Engineer: How does a small helical binder grip a surface that mixes exposed hydrophobic side chains with histidines and charged groups? That is the problem at this site on a STAS/SEC14 domain-containing protein from Hymenobacter.

The target is: MMVTSVAIPVGSFKNEAAHLSIHPAGFLHLTWLPGSASGAATRAVFEYILHALHALGYSKVLSDQRQMVPPSNEDTAWYVLDWLPRAAEQGYRYGALVSANHLFARLALHSISQQAMRQSTLVYQHFDREDVAIDWLLAQQ

The starting minibinder is: MSEKEFRKKVAKKLEETVDALENQDEDKAEEKYEDLLKFIKKSGLSKEEKAKTIEEMIEEAEQNPDDDPDKEALIVIRNLLEMAIEALENE

Predicted structure:
């Protein structure tokens, strides 16, 4: 007897931390919202990304970080130690990051992306403009 | 402008940014870092010459011992320089 699980439909997602949509060109389009979202809301975004990447077979995320504040140390540790290995195993490969407006957030997020690339096969690239980020992302194989 | 002069001015503006960050003066740190990026953009060197010099500065920041009391500042310096070279490449 085969055990069937209930699949969660894949579509747009939003909470207090971020909005996520499925871009017709084959990537997830993530927009982070201003302010300090709870750790639970932030982690829910990342769990939905995994669900969506898996369901769609996608390997590419555009992450608009322009309005982000620096993430907490706890959320950073969870992202690097828990989420990132699971995402890489599922085939997440390329992240185009539209850089945060505030320097402290930009510095923290840059450091996190560099650490992620040292510990995995992920490729992150930072951009000042979303259109350039999208062009780069679509050129990746 | 010479590559040596470019490097000195980048280092000075970077020092000003790091000083503001160490004082936790977020507005001043952002102002000083934007001054650095504007200087890099407007300097008369080619993009390739600018990138080469900044990459050399990154390599120097990476060579300090792990127990150096300035290690945290050097990590910040490395990240700021990496961000600057990415901004240059996105022009």
């Amino acid at each position: 007897m085969m055990v069937t699980s209930v699949a969660i439909p894949v579509g747009s997602f939003k909470n207090e931390a971020a909005h996520l949509s499925i871009h017709p060109a084959g990537f997830l389009h993530l927009t982070w919202l201003p302010g300090s979202a709870s750790g639970a809301a932030t982690r829910a975004v990342f769990e939905y990304i995994l669900h969506a990447l898996h369901a769609l077979g996608y390997s590419k995320v555009l992450s608009d970080q322009r309005q982000m504040v620096p993430p907490s140390n706890e959320d950073t540790a969870w992202y690097v130690l828990d989420w990132l290995p699971r995402a890489a195993e599922q085939g997440y490969r390329y992240g185009a990051l539209v850089s945060a407006n505030h320097l402290f957030a930009r510095l923290a997020l840059h450091s996190i992306s560099q650490q992620a690339m040292r510990q995995s096969t992920l490729v992150y690239q930072h951009f000042d403009r979303e259109d350039v980020a999208i062009d780069w992302l679509l050129a990746q194989q | 402008m010479s590559e040596k002069e470019f490097r000195k001015k980048v280092a000075k503006k970077l020092e000003e940014t790091v000083d503001a960050l160490e004082n936790q003066d977020e507005d001043k740190a952002e102002e000083k870092y934007e001054d650095l990026l504007k200087f890099i953009k407007k300097s008369g060197l080619s993009k390739e010459e600018k990138a080469k010099t900044i990459e050399e500065m990154i390599e120097e920041a990476e060579q300090n011992p792990d127990d150096d009391p300035d290690k945290e500042a050097l990590i910040v310096i490395r990240n700021l320089l990496e961000m600057a070279i990415e901004a240059l490449e996105n022009e």

Analyst: The site spans a helix bearing Leu103, Phe104, Arg106, Leu107 and His110, a strand from Gln125 to Phe127, and the loop residues His102 and Asp128. All structures and outcomes here are model predictions, untested by experiment.

Engineer: Substitutions are in the binder, the residues they contact are the target's, and each candidate is compared with the baseline, the best design so far. Take E30D/S43A. Glu30, on helix 2, grazes Asn101, His102 and Leu103; loop residue Ser43 has no steady contact. True or false: the pair is predicted to favor binding.

Analyst: True, and it becomes the baseline. Asp30 hydrogen-bonds to His102 and the Leu103 backbone, while binder Leu80 gains packing against Leu103. Ala43 makes no steady contact, so the shorter, better-placed carboxylate is the likely cause.

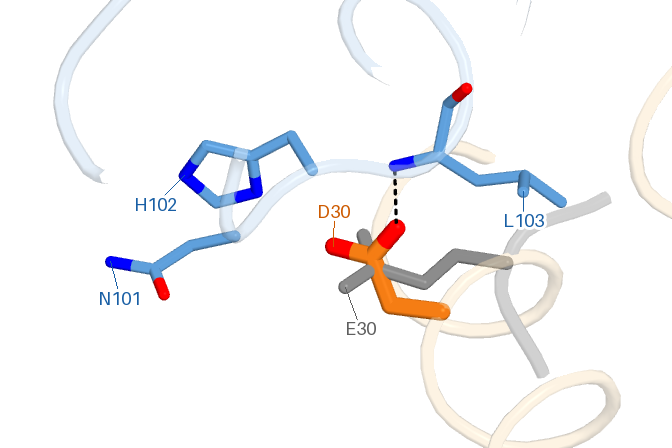
E30D near target Asn101, His102 and Leu103, with the old side chain gray, the new one orange and target residues blue. In every panel, a dashed line is a polar contact in that particular model; the description keeps to bonds found in a majority of the models.

Engineer: In L37R/E86Q, Leu37 on helix 2 brushes Arg106 and Asp128, and Glu86 on helix 4 hydrogen-bonds to Gln114. Does predicted affinity rise or fall?

Analyst: It rises, and both carry forward. Arg37 forms a salt bridge with Asp128, apparently worth its proximity to the positive Arg106. Gln86 trades Gln114 for packing against His126. Either could contribute.

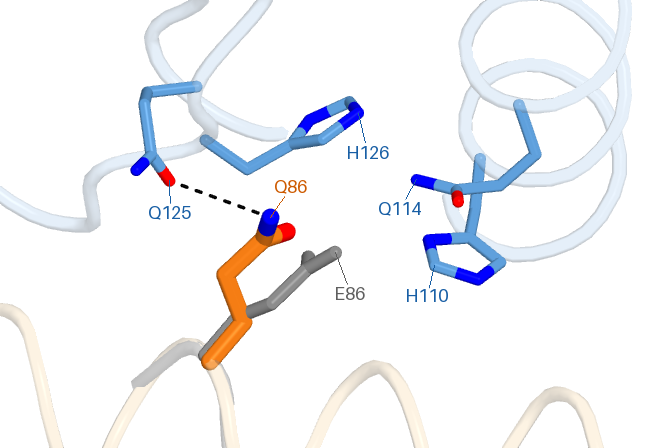
E86Q with target His110, Gln114, Gln125 and His126.

Engineer: Leu21, on helix 1, packs against Leu103, Phe104 and Leu107; Glu82, on helix 4, hydrogen-bonds to His110. Rate L21F/E82F in the model: helps, hurts or neutral?

Analyst: It hurts badly, so the baseline stays. No reliable complex emerges. Phe21 may crowd the hydrophobic patch, and Phe82 cannot supply the hydrogen bond.

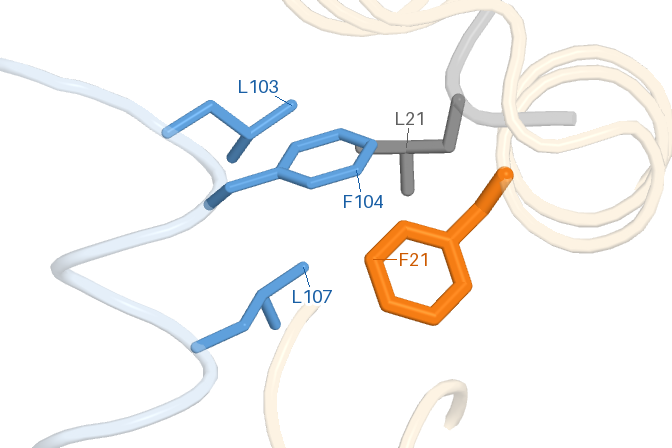
L21F beside target Leu103, Phe104 and Leu107.

Engineer: Asp30 holds His102 and the Leu103 backbone, while Ala87 on helix 4 skims Asp128. Is predicted binding better after D30N/A87S?

Analyst: No, it is far worse, and both are dropped. Ser87 hydrogen-bonds to Asp128, but Asn30 keeps only the backbone bond. Losing His102 suggests that the carboxylate matters.

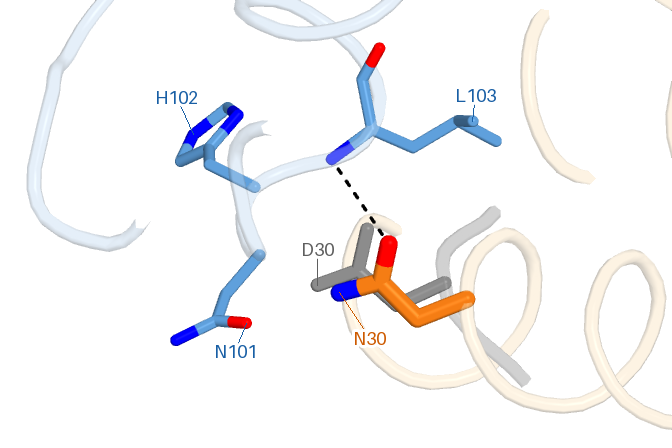
D30N near target Asn101, His102 and Leu103.

Engineer: On helix 4, Asn79 lies against His110; Asn90 hydrogen-bonds to Gln125 and the His126 backbone and rests on Phe127. True or false: N79R/N90L should favor binding.

Analyst: False; it is predicted to disfavor binding strongly and is discarded. The model finds no convincing placement. Leucine cannot make those hydrogen bonds, and arginine may be too bulky beside His110.

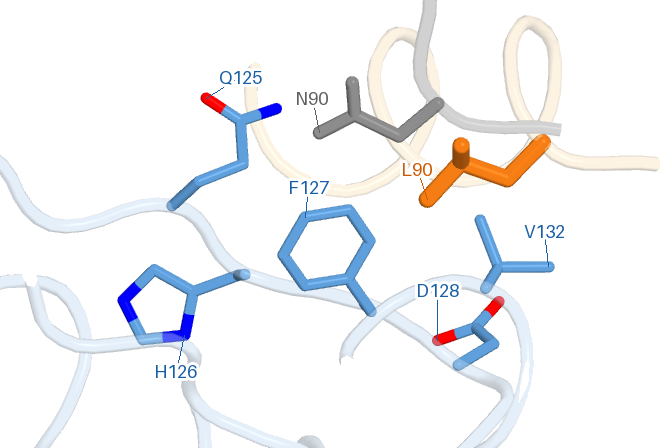
N90L with target Gln125, His126, Phe127, Asp128 and Val132.

Engineer: Glu26, on helix 2, leans on Phe104, and Glu82 bonds to His110. Does E26F/E82T gain or lose computed affinity?

Analyst: It loses heavily, with no dependable pose, so the baseline holds. Threonine may not reach His110, and a ring at 26 may not fit.

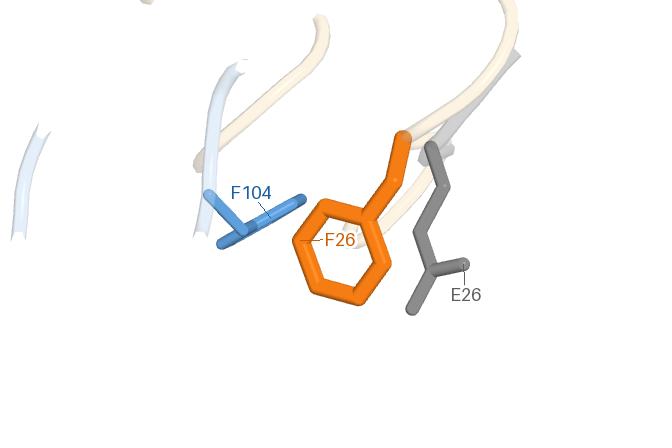
E26F near target Phe104, with the variant laid onto the earlier design's pose.

Engineer: Leu21 contacts Leu103, Phe104 and Leu107, and Asn79 contacts His110. How does L21V/N79D rate in the predictions?

Analyst: It helps and becomes the baseline. Val21 keeps only Phe104, Asp79 still meets His110, and binder Gln86 gains a hydrogen bond to the His126 backbone. Perhaps the smaller side chain lets the binder settle differently, but neither substitution is isolated.

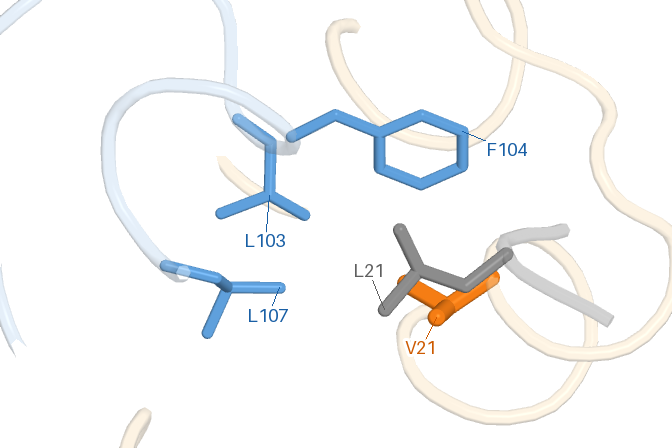
L21V beside target Leu103, Phe104 and Leu107.

Engineer: Neither Lys8 on helix 1 nor Ala73 on helix 4 steadily touches the target. Is modelled binding better after K8E/A73G?

Analyst: It is about the same, so neither is kept. The new residues also stay clear of the target.

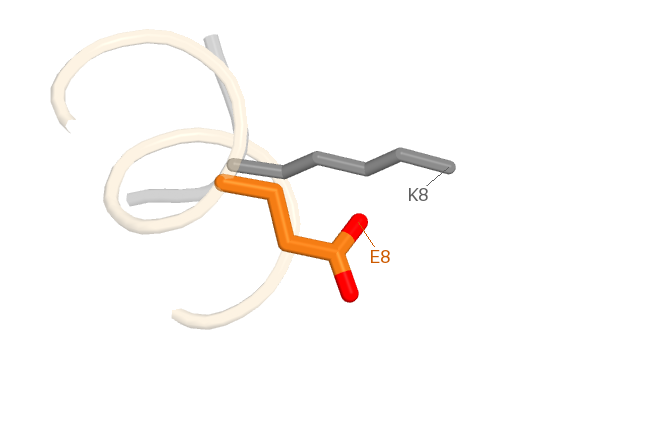
K8E, with no target residue close enough to draw.

Engineer: K8E/D19A pairs that charge reversal with a change at Asp19, also on helix 1 and without steady contact. True or false: predicted binding improves.

Analyst: False; it is essentially unaffected, and the baseline stands. Neither engages the target, so these charges seem to matter little.

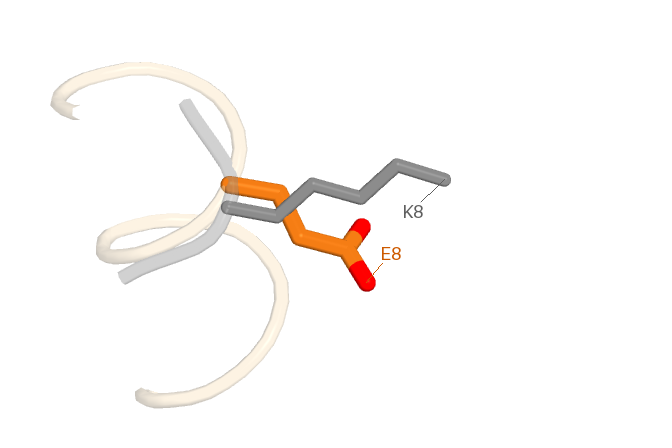
K8E, with no target residue nearby to show.

Engineer: Glu22 on helix 1 has no lasting contact, and Ala87 skims Asp128. Does E22M/A87S gain or lose predicted affinity?

Analyst: Neither, so it is set aside. Met22 stays out of contact. Ser87 bonds to Asp128, but binder Gln86 loses its backbone bond, possibly an even trade. Tolerance of Ser87 here points to Asn30 as the earlier problem.

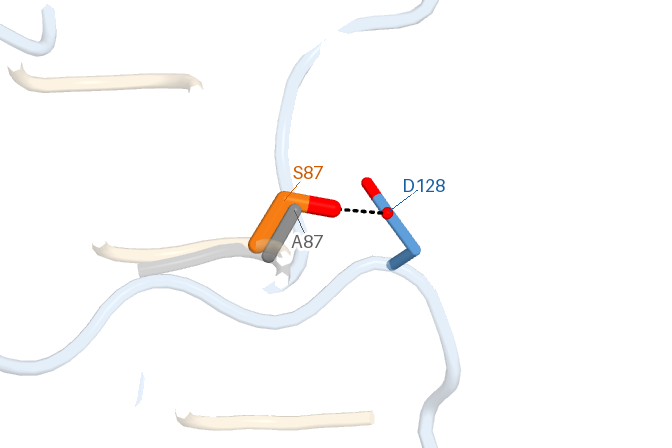
A87S beside target Asp128.

Engineer: Arg37 pairs with Asp128 near Arg106, and Asp79 rests against His110. What is the predicted rating for R37Y/D79S?

Analyst: It hurts greatly and is dropped. Tyr37 replaces the salt bridge with a hydrogen bond, and Ser79 only grazes Leu107 and His110. Binder Asp30, Met83 and Gln86 also lose packing, suggesting a broadly loosened interface.

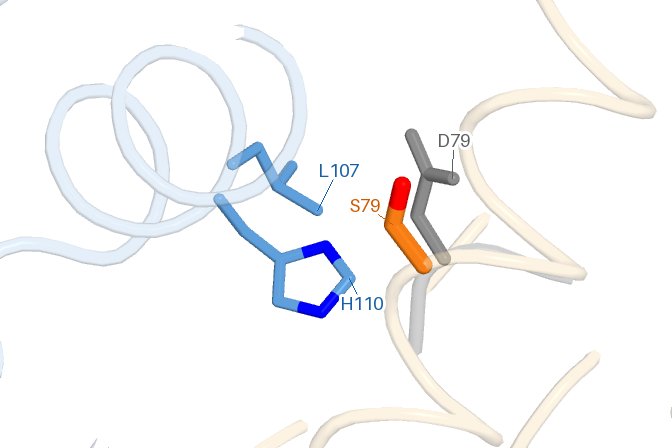
D79S with target Leu107 and His110.

Engineer: Ala29 on helix 2 lightly touches Leu103 and Phe104, and Asp79 meets His110. Is computed binding better after A29G/D79N?

Analyst: It is about unchanged, so the baseline remains. Gly29 brushes only Leu103, and binder Leu80 loses its packing there. Asn79 keeps His110, suggesting that charge at 79 is optional.

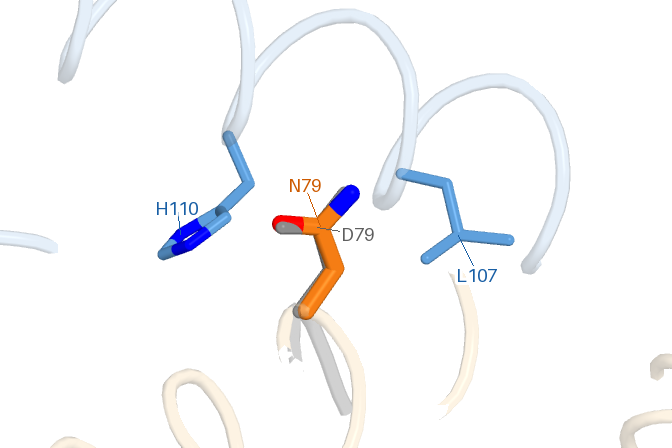
D79N with target Leu107 and His110.

Engineer: Glu26 packs against Phe104, and Asp79 against His110. True or false: E26D/D79N is expected to favor binding.

Analyst: False; predicted binding is far worse, and it is discarded. Both contacts persist, yet binder Gln86 lets go of His126. Since Asn79 is tolerated alongside Gly29, the shortened Asp26 is the suspect, though its contacts don't explain why.

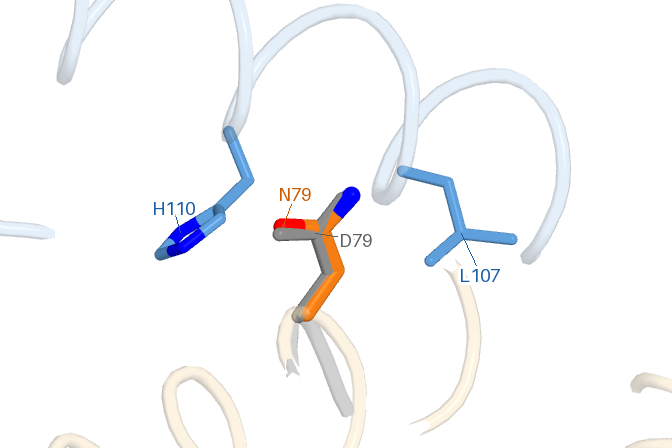
D79N near target Leu107 and His110.

Engineer: Glu82 bonds to His110, and Asn90 engages Gln125, His126 and Phe127. Does modelled affinity rise or fall with E82Q/N90V?

Analyst: It falls, so neither is kept. Gln82 preserves its hydrogen bond, but Val90 merely packs against Gln125 and Phe127, and binder Gln86 loses His126. The strand probably needs polar partners.

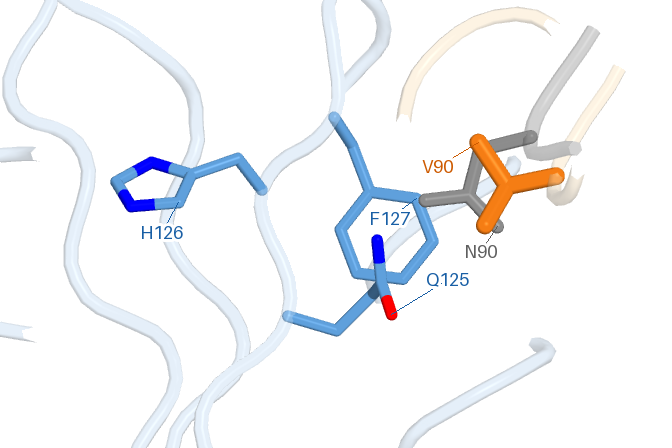
N90V with target Gln125, His126 and Phe127.

Engineer: Starting again from Arg37 on Asp128 and Asp79 on His110, does R37Y/D79N help or hurt in the model?

Analyst: It hurts severely and is dropped. Tyr37 bonds to and packs against Asp128, Asn79 keeps His110, and binder Gln86 loses its backbone bond. Both Tyr37 candidates fare poorly, implicating the missing salt bridge.

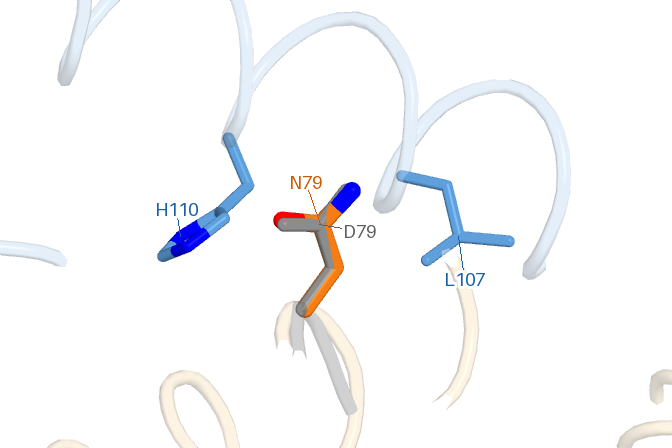
D79N beside target Leu107 and His110.

Engineer: Asp30 holds His102 and the Leu103 backbone, while Tyr33 on helix 2 covers Leu103 and Arg106. Is predicted binding better after D30T/Y33K?

Analyst: No, far worse, without a credible pose; the baseline stays. Threonine removes the carboxylate, and lysine swaps aromatic packing for a charge that may repel Arg106.

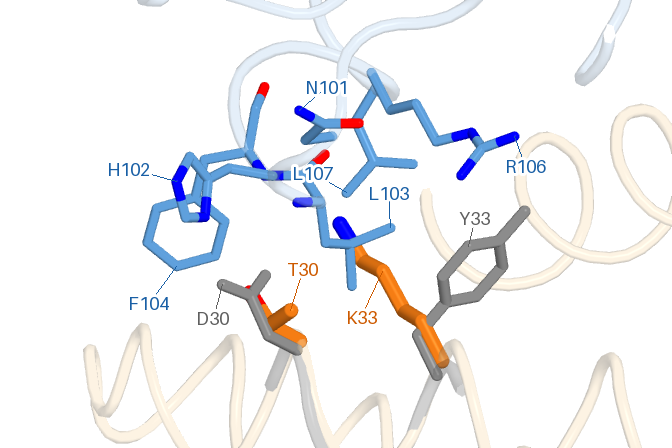
D30T/Y33K with target Asn101, His102, Leu103, Phe104, Arg106 and Leu107, the variant laid onto the earlier design's pose.

Engineer: Asp79 packs against His110, and Glu82 hydrogen-bonds to it. True or false: D79Y/E82Q should favor binding.

Analyst: False; it is predicted to disfavor binding sharply, yielding no trustworthy complex, and is discarded. Gln82 can keep its bond in another candidate, so tyrosine's bulk is the likelier cause.

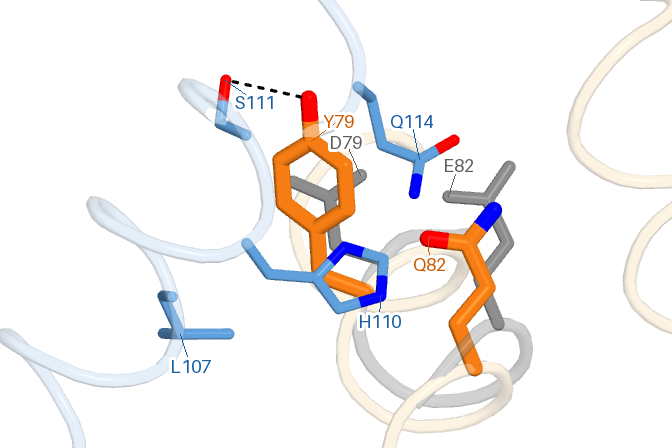
D79Y/E82Q with target Leu107, His110, Ser111 and Gln114.

Engineer: Which design is best overall?

Analyst: The one carrying L21V/E30D/L37R/S43A/N79D/E86Q, predicted to bind far better than the start, with a confidently modelled interface.

Its sequence is: MSEKEFRKKVAKKLEETVDAVENQDEDKADEKYEDLRKFIKKAGLSKEEKAKTIEEMIEEAEQNPDDDPDKEALIVIRDLLEMAIQALENE

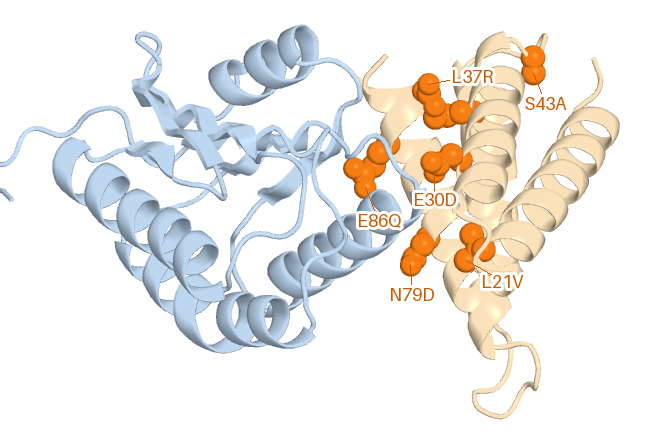
The final complex, with the target pale blue, the binder pale orange and side chains differing from the start as orange spheres.

Engineer: What does this target want from a binder?

Analyst: The predictions favor hydrophobic packing flanked by well-placed polar groups. Binder Val21 and Glu26 meet target Phe104, while Tyr33, Leu80 and Met83 cover target Leu103, Arg106 and Leu107. They favor aspartate at 30 for His102 and the Leu103 backbone, and arginine at 37 for Asp128. Target His110 suits aspartate or asparagine at 79 and a long hydrogen-bonding side chain at 82, while the strand suits the amides of binder Gln86 and Asn90.

With the caveat that all substitutions come in pairs, the predictions argue against bulk at 21 or 79, replacing Glu26 or Asp30, lysine at 33, tyrosine at 37 and hydrophobic residues at 90.